Engineer: This site asks an antibody to cover greasy helical side chains and a proline-bearing loop while accommodating the charged residues around them. The target is the outer membrane lipoprotein BamD-like domain-containing protein of Sorangium cellulosum.

Target sequence: MEARRQGQPRRAIERLDRLLGRYPDSPLAEIARVERLRAIGMLGDKDRTAAEARRYLKDYPRGFGHEEATSASRAGGARP

Starting antibody Fv: VH: DVQLQESGPGLVKPSQSLSLTCTVTGYSSTDLSLWNWIRQFPGNKLEWMGYIHSFGTTRYNPSLKSRISITRDTSKNQFFLQLNSVTTEDTATYYCAIVTFPNSYWGQGTLVTVSA VL: DIVLTQSPTIMSVSPGEKVTLTCSASSSVRTSRLYWYQQKPGSSPKVWIYSTSNLASGVPARFSGSGSGTSYSLTISSMEAEDAASYFCLQFTSSSSTFGGGTKLELK

Computed backbone of the complex, before any changes:
């Protein structure tokens, strides 16, 4: 899983979006959402990352990415 | 072609730990997958035990609580089950399985008997 | 935990007859998360139907699946000898998976 996420977050998002679009409720969907959130975070847009994190928390309130998404959801709203 | 093979001791004493290895050939996906352990009891009831996903996060059946650990060694294309404090009720055929949706690949299963 | 109940435990059917296997859930299950597995003696289970109604690769067209909520079924329009096997339903959530107890389908 190394080279795909290293320096290529847009390609990672594209592949994850194809999986989620075709199989939005598969057994792989939650892990795909967490990986997508991480890839979006690599793009550096804190507002987009926070919005995606809040969507994850709404859809998976007890999900395995809860702590990471909570942190990311607050970073976008903390601007002076 | 994808093949999975379970290996480990076929007999374990009560109160000890059950340890199994799943060796995977023909699959080296860098895509998302779930690496599962499932067991089948005498009488054919199936129980999902847990998985480790392709990025290393685990999820376990709550009924197995803190007794279970699933780990993997990606360099050897292997993943492992450890079940602690076993009793005779843990006697079952143990399967490993990789889920890549909609496909799944299963091992042939290995019987583990828990007996004094 | 969601309990999946399959009855009868054993069903004997003549060649050419229509077969309906049922799976009842203790609470509502998403149709996208309800699967059926086939298992023959000496072999591991295989995904047979996924997401309630989609046939896995290589599954004959005489098989179909349907259902919603707490009630799901697998149907064989005309029983063939090769269809004799055990059939298990499975449901999953974001946190766990549960199998039904299975129905053994036998040829008369």
């Amino acid at each position: 899983m190394e080279a795909r996420r290293q320096g290529q977050p847009r390609r990672a998002i594209e592949r994850l979006d194809r999986l989620l679009g075709r199989y939005p409720d598969s057994p792989l969907a939650e892990i795909a959402r967490v990986e997508r959130l991480r890839a979006i975070g690599m793009l550096g847009d804190k507002d987009r990352t926070a919005a995606e994190a809040r969507r994850y928390l709404k859809d998976y309130p007890r999900g395995f990415g809860h702590e990471e998404a909570t942190s990311a959801s607050r970073a976008g709203g903390a601007r002076p | 072609d994808v093949q999975l093979q379970e290996s480990g001791p076929g007999l374990v004493k009560p109160s000890q730990s059950l340890s199994l290895t799943c060796t995977v050939t023909g699959y080296s996906s860098t895509d998302l997958s779930l690496w599962n352990w499932i067991r089948q009891f005498p009488g054919n009831k199936l129980e999902w035990m847990g998985y480790i996903h392709s990025f290393g996060t685990t999820r376990y059946n709550p009924s197995l609580k803190s007794r279970i650990s699933i780990t993997r060694d990606t360099s050897k294309n292997q993943f492992f089950l450890q079940l602690n404090s076993v009793t005779t009720e843990d006697t079952a055929t143990y399967y490993c399985a990789i889920v890549t949706f909609p496909n799944s690949y299963w091992g042939q299963g290995t019987l583990v008997t828990v007996s004094a | 935990d969601i309990v999946l109940t399959q009855s009868p435990t054993i069903m004997s059917v003549s060649p050419g007859e229509k077969v309906t296997l049922t799976c009842s859930a203790s609470s509502s299950v998403r149709t996208s998360r309800l699967y059926w597995y086939q298992q023959k003696p000496g072999s591991s289970p295989k995904v047979w139907i996924y997401s309630t109604s989609n046939l896995a690769s290589g599954v004959p067209a005489r098989f179909s699946g349907s259902g919603s909520g707490t009630s799901y079924s697998l149907t064989i329009s005309s029983m063939e000898a090769e269809d004799a096997a055990s059939y298990f339903c499975l449901q999953f959530t974001s946190s766990s998976s549960t199998f039904g107890g299975g129905t053994k389908l036998e040829l008369k």

Analyst: Every structure and outcome here is computed, and none has experimental support. H: and L: mark the binder's heavy and light chains, and unprefixed residues are the target's. Numbering is sequential along each chain.

Engineer: H:Ser29 has no stable contact, H:Thr30 grazes Met1, and H:Ser54 grazes Met1 and Ile31. Verdict on H:serine 29 to valine, H:threonine 30 to phenylalanine and H:serine 54 to methionine?

Analyst: Neutral, as predicted, so the start remains the running best. Only H:Met54 engages, against Met1 and Ile31. H:Arg59 loses its salt bridge to Glu30, possibly cancelling that gain.

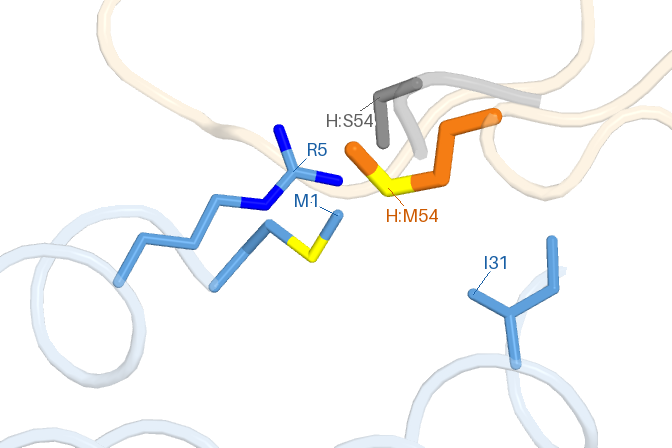
H:serine 54 to methionine, old side chain gray and new orange, with the target's Met1, Arg5 and Ile31 in blue. Here and below, any dashes link polar atoms that lie close in one sampled model; some don't hold up in repeat predictions, and the text doesn't count them.

Engineer: H:Phe55 lies against Met1, Ile31 and Glu35, and L:Arg30 pairs with Asp25. How does binding shift, if at all, with H:phenylalanine 55 to aspartate and L:arginine 30 to proline?

Analyst: Predicted binding doesn't shift. H:Asp55 pairs with Arg38 while L:Pro30 has no lasting partner, apparently trading one salt bridge for another.

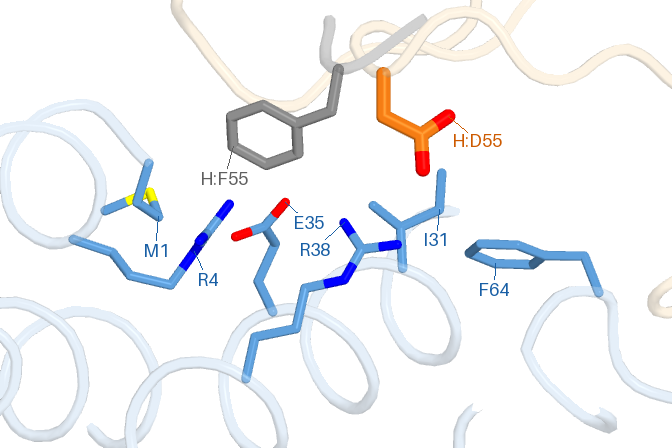
H:phenylalanine 55 to aspartate, with Met1, Ile31, Glu35 and Arg38.

Engineer: L:Phe92 rests on Ser26 and Pro27 in the target's loop. Does L:phenylalanine 92 to leucine disrupt association?

Analyst: No, predicted association is greatly promoted, and this becomes the running best. L:Leu92 keeps Pro27, the pose shifts, and Arg15 gains a hydrogen bond from H:Thr30 and a salt bridge from H:Asp31. The smaller side chain may let the whole antibody seat better.

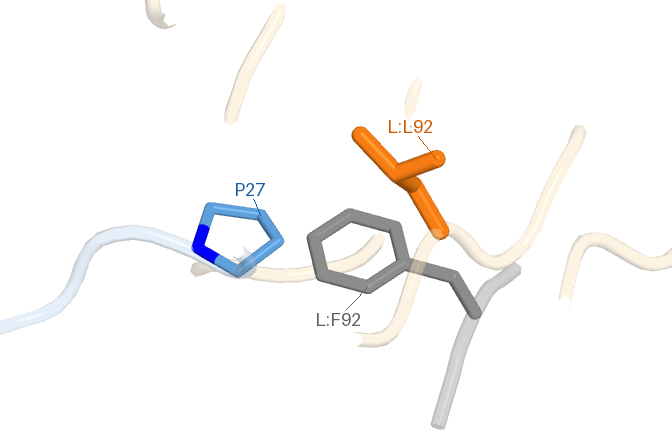
L:phenylalanine 92 to leucine beside Pro27, with the old binder laid onto the new pose.

Engineer: H:Pro102, in the third heavy-chain loop, leans on Tyr23. Does H:proline 102 to threonine do anything to binding?

Analyst: Yes, it weakens predicted binding. Threonine still meets Tyr23, but the Arg15 salt bridge disappears. Proline's rigid ring may help shape this loop.

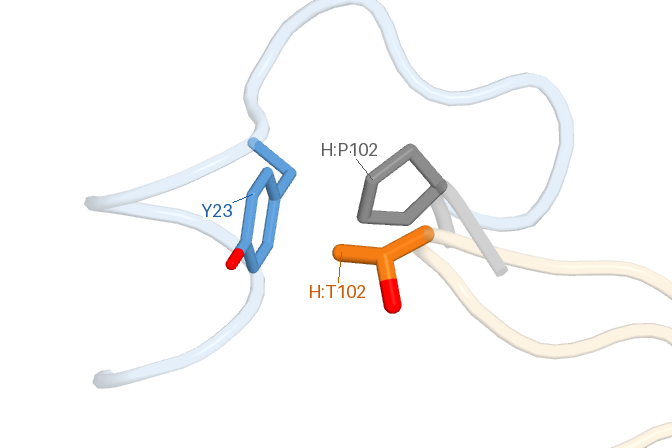
H:proline 102 to threonine, with Tyr23.

Engineer: H:Asn103 has no stable contact, and L:Arg33 only brushes Pro27. Verdict on H:asparagine 103 to glycine with L:arginine 33 to tyrosine?

Analyst: Detrimental, by prediction. L:Tyr33 settles against Pro27, but H:His53 leaves Ile31 and H:Phe55 loses its backbone hydrogen bond to Arg4. Glycine might loosen its loop, though neither edit is isolated.

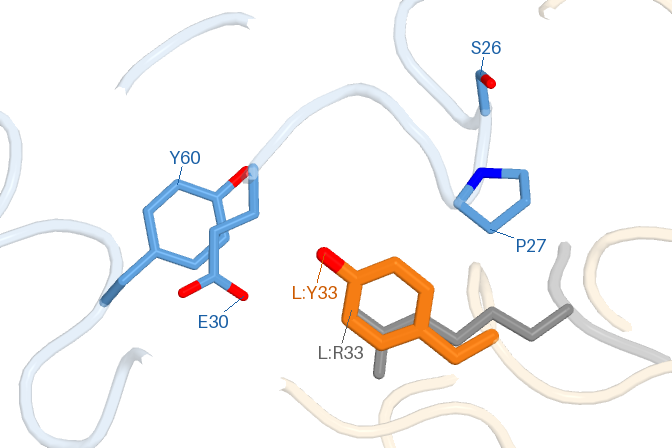
L:arginine 33 to tyrosine, with Ser26, Pro27, Glu30 and Tyr60.

Engineer: H:Thr30 touches Met1 and hydrogen-bonds to Arg15, while H:Phe55 sits against Arg4, Leu16 and Glu35. How does binding shift with H:threonine 30 to serine and H:phenylalanine 55 to leucine?

Analyst: It shifts far downward in the prediction. H:Ser30 makes a backbone hydrogen bond with Met1, and H:Leu55 meets Met1 and Glu35. Losing the reach to Arg15 and Leu16 could be the cost.

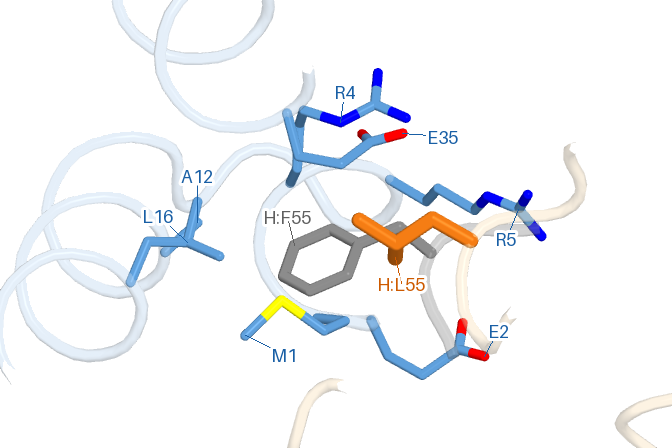
H:phenylalanine 55 to leucine, with Met1, Arg4, Leu16 and Glu35.

Engineer: H:Phe101 covers Tyr23, Ser26 and Pro27. L:Thr93 grazes Pro27, and L:Ser94 hydrogen-bonds to the backbone of Pro27 and Ile31. Do H:phenylalanine 101 to asparagine, L:threonine 93 to isoleucine and L:serine 94 to arginine disrupt association?

Analyst: Yes, modelled association is disrupted. H:Asn101 touches Tyr23 and Leu28 and hydrogen-bonds to Ser26, L:Ile93 finds no partner, and L:Arg94 lies on Phe64. Reduced nonpolar cover and the lost backbone bonds may both matter.

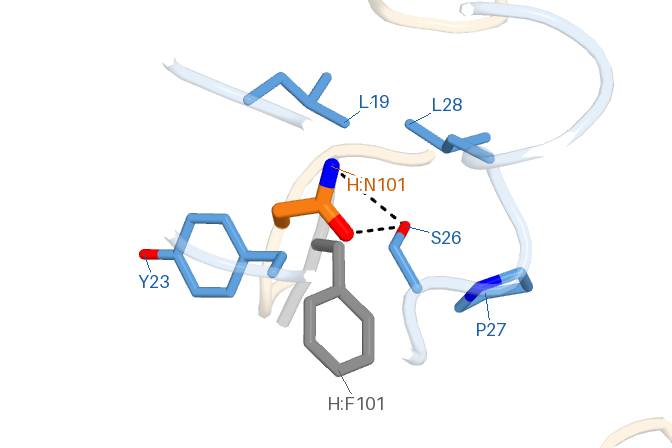
H:phenylalanine 101 to asparagine, with Tyr23, Ser26, Pro27 and Leu28.

Engineer: H:Phe55 contacts Arg4, Leu16 and Glu35, and L:Ser32 hydrogen-bonds to Asp25's backbone. Does H:phenylalanine 55 to leucine with L:serine 32 to tyrosine do anything to binding?

Analyst: Yes, it weakens predicted binding severely. No reliable placement of the antibody emerges, so contacts cannot explain the result.

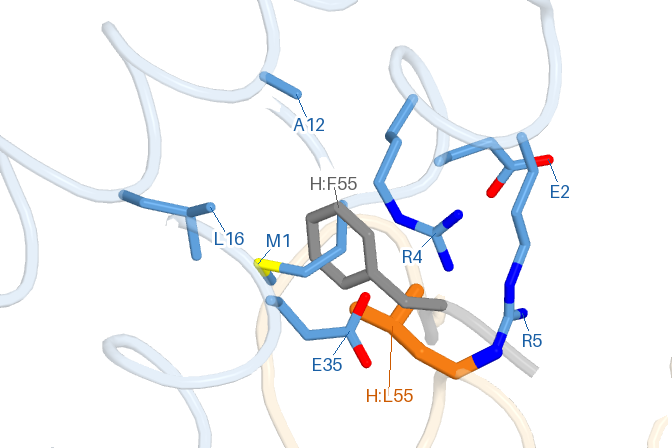
H:phenylalanine 55 to leucine, with Arg4, Ala12, Leu16 and Glu35.

Engineer: Starting from those same contacts, what is the verdict on H:phenylalanine 55 to leucine alone?

Analyst: Strongly detrimental, by prediction. H:Leu55 merely skims Ile31 and Glu35, the pose moves, and the Arg15 salt bridge and the hydrogen bond to Asp25 go. This edit suffices for a large loss, suggesting that leucine cannot fill the space the broad, flat ring occupies in the running best.

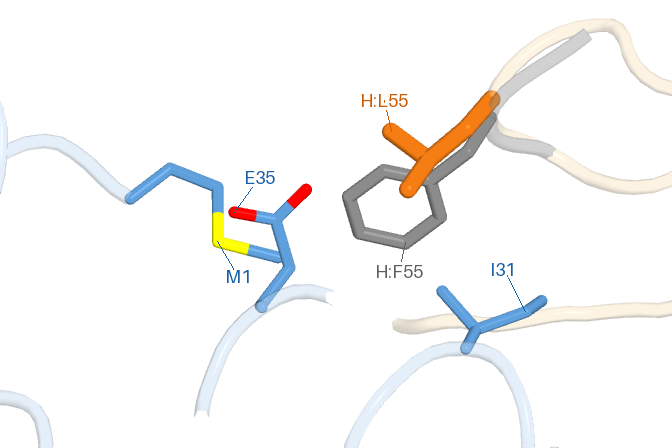
H:phenylalanine 55 to leucine near Met1, Ile31 and Glu35, with the old binder laid onto the new pose.

Engineer: L:Arg33 brushes Pro27, and L:Ser94 bonds to the backbone of Pro27 and Ile31. How does binding shift with L:arginine 33 to tyrosine and L:serine 94 to glycine?

Analyst: Predicted binding shifts upward, and both edits join the running best. L:Tyr33 covers Pro27, L:Gly94 lightly touches Pro27, Ile31 and Phe64, and L:Ser95 now meets Phe64, although the Arg15 salt bridge goes. Aromatic rings suit proline, and glycine may make room, but neither earns separate credit.

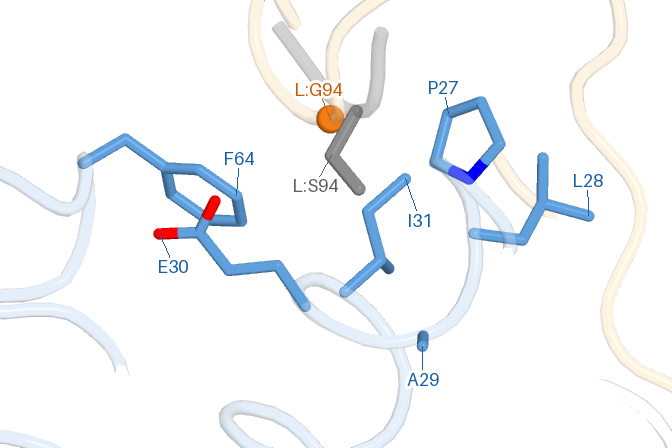
L:serine 94 to glycine, with Pro27, Ile31 and Phe64.

Engineer: H:Pro102 now only grazes Tyr23. Does H:proline 102 to threonine disrupt association in this setting?

Analyst: Yes, predicted association is disrupted again. Threonine meets Tyr23 more fully, but H:Leu32 leaves Leu19 and Leu28, and H:Arg59 approaches the like charge of Arg38. That fits a shaping role for proline.

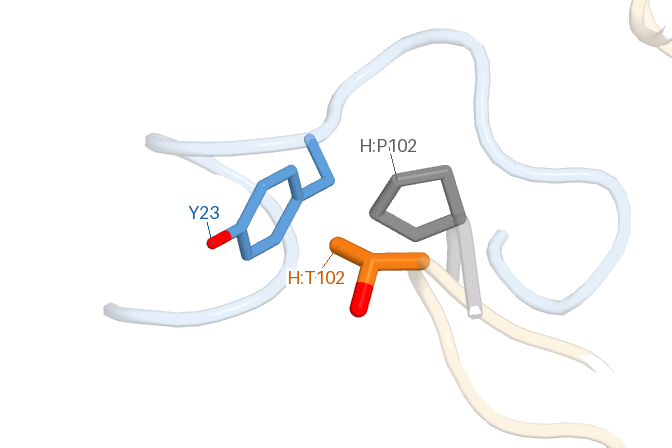
H:proline 102 to threonine, beside Tyr23.

Engineer: H:Leu34 rests on Leu28 and Ile31, and H:Phe101 on Tyr23, Ser26 and Pro27. Do H:leucine 34 to phenylalanine and H:phenylalanine 101 to histidine do anything to binding?

Analyst: Yes, they greatly weaken modelled binding. H:Phe34 keeps the same partners, H:His101 exchanges Pro27 for Leu28, and H:Leu32 loses Leu28. Crowding or added polarity may contribute, but these modest changes hardly explain so large a drop.

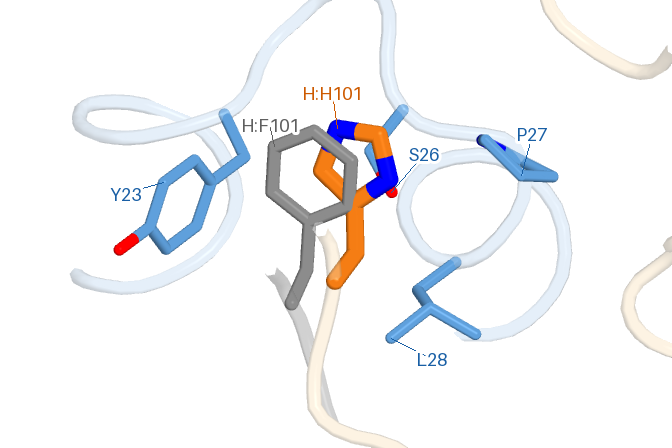
H:phenylalanine 101 to histidine, with Tyr23, Ser26, Pro27 and Leu28.

Engineer: H:Leu32 nestles among Leu19, Leu28, Ile31 and Ala32. H:Ser54 grazes Glu2, and L:Gly94 skims Pro27, Ile31 and Phe64. Verdict on H:leucine 32 to phenylalanine, H:serine 54 to glycine and L:glycine 94 to leucine?

Analyst: Strongly detrimental in the prediction, with no trustworthy arrangement of the complex. Extra bulk at either H:Leu32 or L:Gly94 might not fit, but there are no contacts to confirm it.

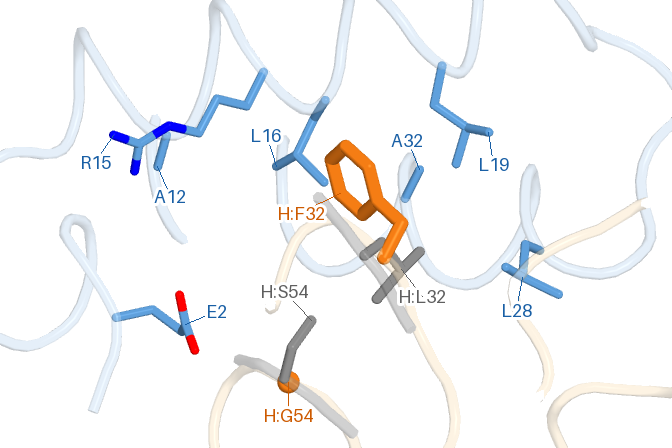
H:leucine 32 to phenylalanine and H:serine 54 to glycine, laid onto the earlier design's pose, with Glu2, Leu19, Leu28 and Ala32.

Engineer: H:His53 touches Ile31 and hydrogen-bonds to Glu35, H:Thr57 bonds to Glu35 and Arg38, and H:Arg59 lies on Phe64. How does binding shift with H:histidine 53 to asparagine, H:threonine 57 to serine and H:arginine 59 to glutamine?

Analyst: It shifts upward in the prediction, and all three enter the running best. H:Asn53 and H:Ser57 preserve the hydrogen bonds, H:Gln59 just brushes Phe64, and H:Tyr51 reaches Ile31. Smaller polar groups and less positive charge near Arg38 plausibly help, though their shares are unresolved.

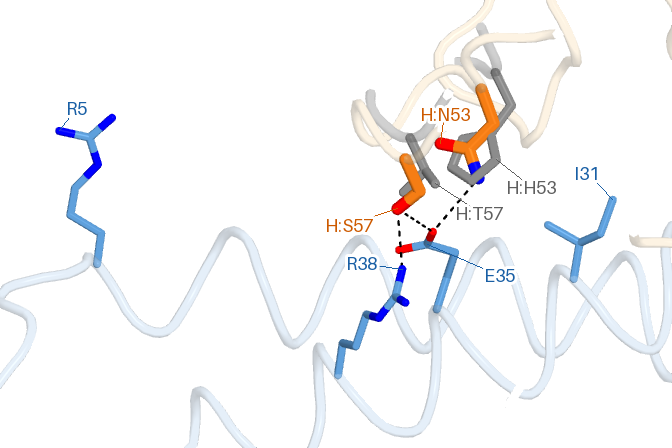
H:threonine 57 to serine and H:histidine 53 to asparagine, with Ile31, Glu35 and Arg38.

Engineer: H:Asn53 bonds to Glu35, and H:Phe55 now fits against Ala12, Leu16 and Glu35. Do H:asparagine 53 to tyrosine and H:phenylalanine 55 to leucine disrupt association?

Analyst: Yes, predicted association is badly disrupted. H:Tyr53 touches Ile31 and Glu35 without the hydrogen bond, and H:Leu55 holds nothing steadily. Leucine's earlier effect makes it a likely contributor, leaving tyrosine's part unclear.

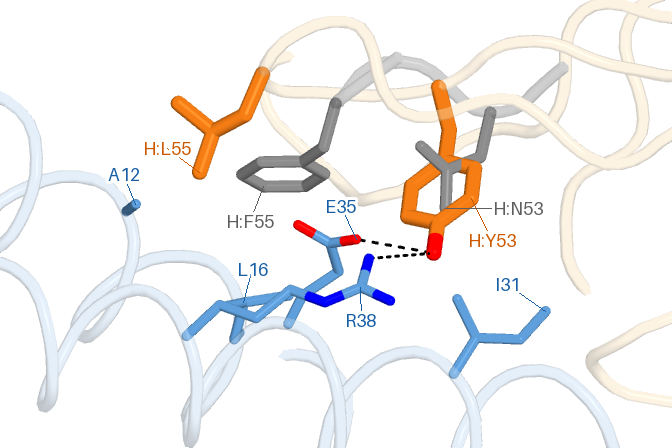
H:phenylalanine 55 to leucine and H:asparagine 53 to tyrosine, with Ala12, Leu16, Ile31 and Glu35.

Engineer: H:Thr30 leans on Arg15, and H:Phe101 covers Tyr23, Ser26 and Pro27. Do H:threonine 30 to serine and H:phenylalanine 101 to isoleucine do anything to binding?

Analyst: Not really, they are predicted to be neutral and are not kept. H:Ser30 adds a hydrogen bond to Arg15, and H:Ile101 meets Leu19, Tyr23 and Leu28, perhaps replacing one nonpolar fit with another.

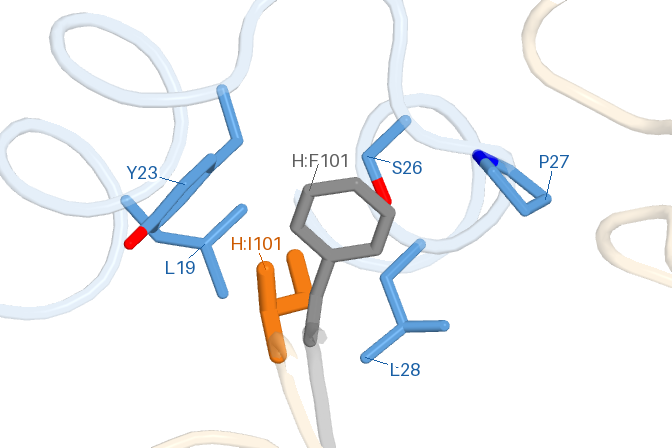
H:phenylalanine 101 to isoleucine, with Leu19, Tyr23, Pro27 and Leu28.

Engineer: L:Leu92 rests on Pro27. Verdict on L:leucine 92 to valine?

Analyst: Neutral, by prediction, so leucine stays. Valine also reaches Pro27, suggesting that either aliphatic side chain serves.

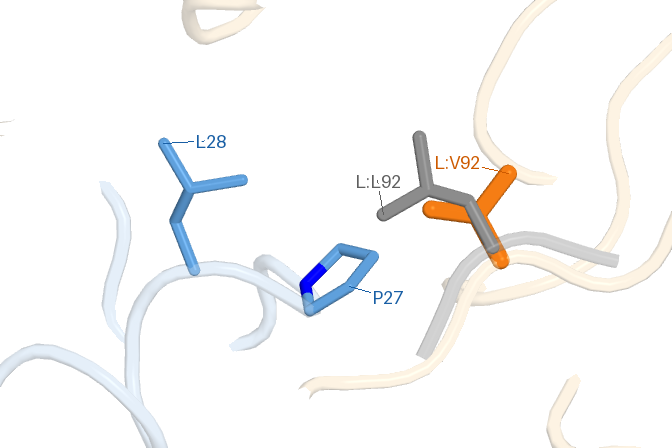
L:leucine 92 to valine, with Pro27 and Leu28.

Engineer: Which design is best overall?

Analyst: The one carrying L:Tyr33, L:Leu92, L:Gly94, H:Asn53, H:Ser57 and H:Gln59. Its interface is confidently modelled, and its predicted binding is far better than the start's.

Final sequence: VH: DVQLQESGPGLVKPSQSLSLTCTVTGYSSTDLSLWNWIRQFPGNKLEWMGYINSFGSTQYNPSLKSRISITRDTSKNQFFLQLNSVTTEDTATYYCAIVTFPNSYWGQGTLVTVSA VL: DIVLTQSPTIMSVSPGEKVTLTCSASSSVRTSYLYWYQQKPGSSPKVWIYSTSNLASGVPARFSGSGSGTSYSLTISSMEAEDAASYFCLQLTGSSSTFGGGTKLELK

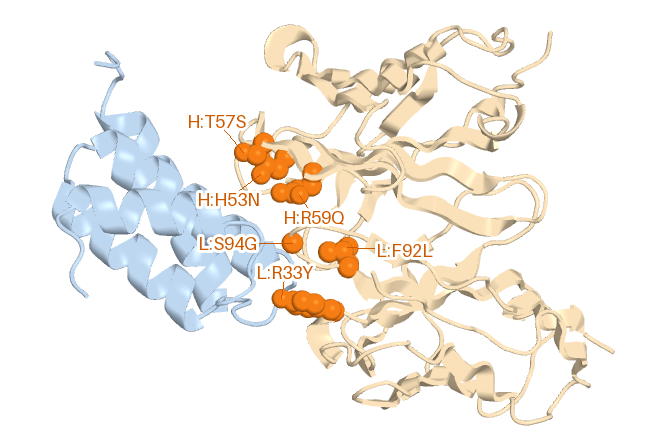
The whole final complex, target pale blue and binder pale orange, with side chains that differ from the start as orange spheres.

Engineer: What does this target want from a binder?

Analyst: The predictions favor a nonpolar center, with H:Leu32, H:Leu34 and H:Tyr51 covering the patch of Leu19, Leu28, Ile31 and Ala32, and the H:Phe55 ring against Ala12 and Leu16. Around Pro27, they favor L:Tyr33, L:Tyr35 and leucine or valine at L:92. H:101 appears to suit a hydrophobic group against Tyr23, followed by proline. At the edges, the small polar H:Asn53 and H:Ser57 satisfy Glu35 and Arg38, while L:Ser32 bonds to Asp25's backbone.

They disfavor phenylalanine at L:92, threonine at H:102 and leucine at H:55, where aspartate is tolerated only in a paired edit tried before the pose shifts. Polar groups at H:101 and added bulk at H:32, H:34 or L:94 look risky too, though that evidence comes from combined edits.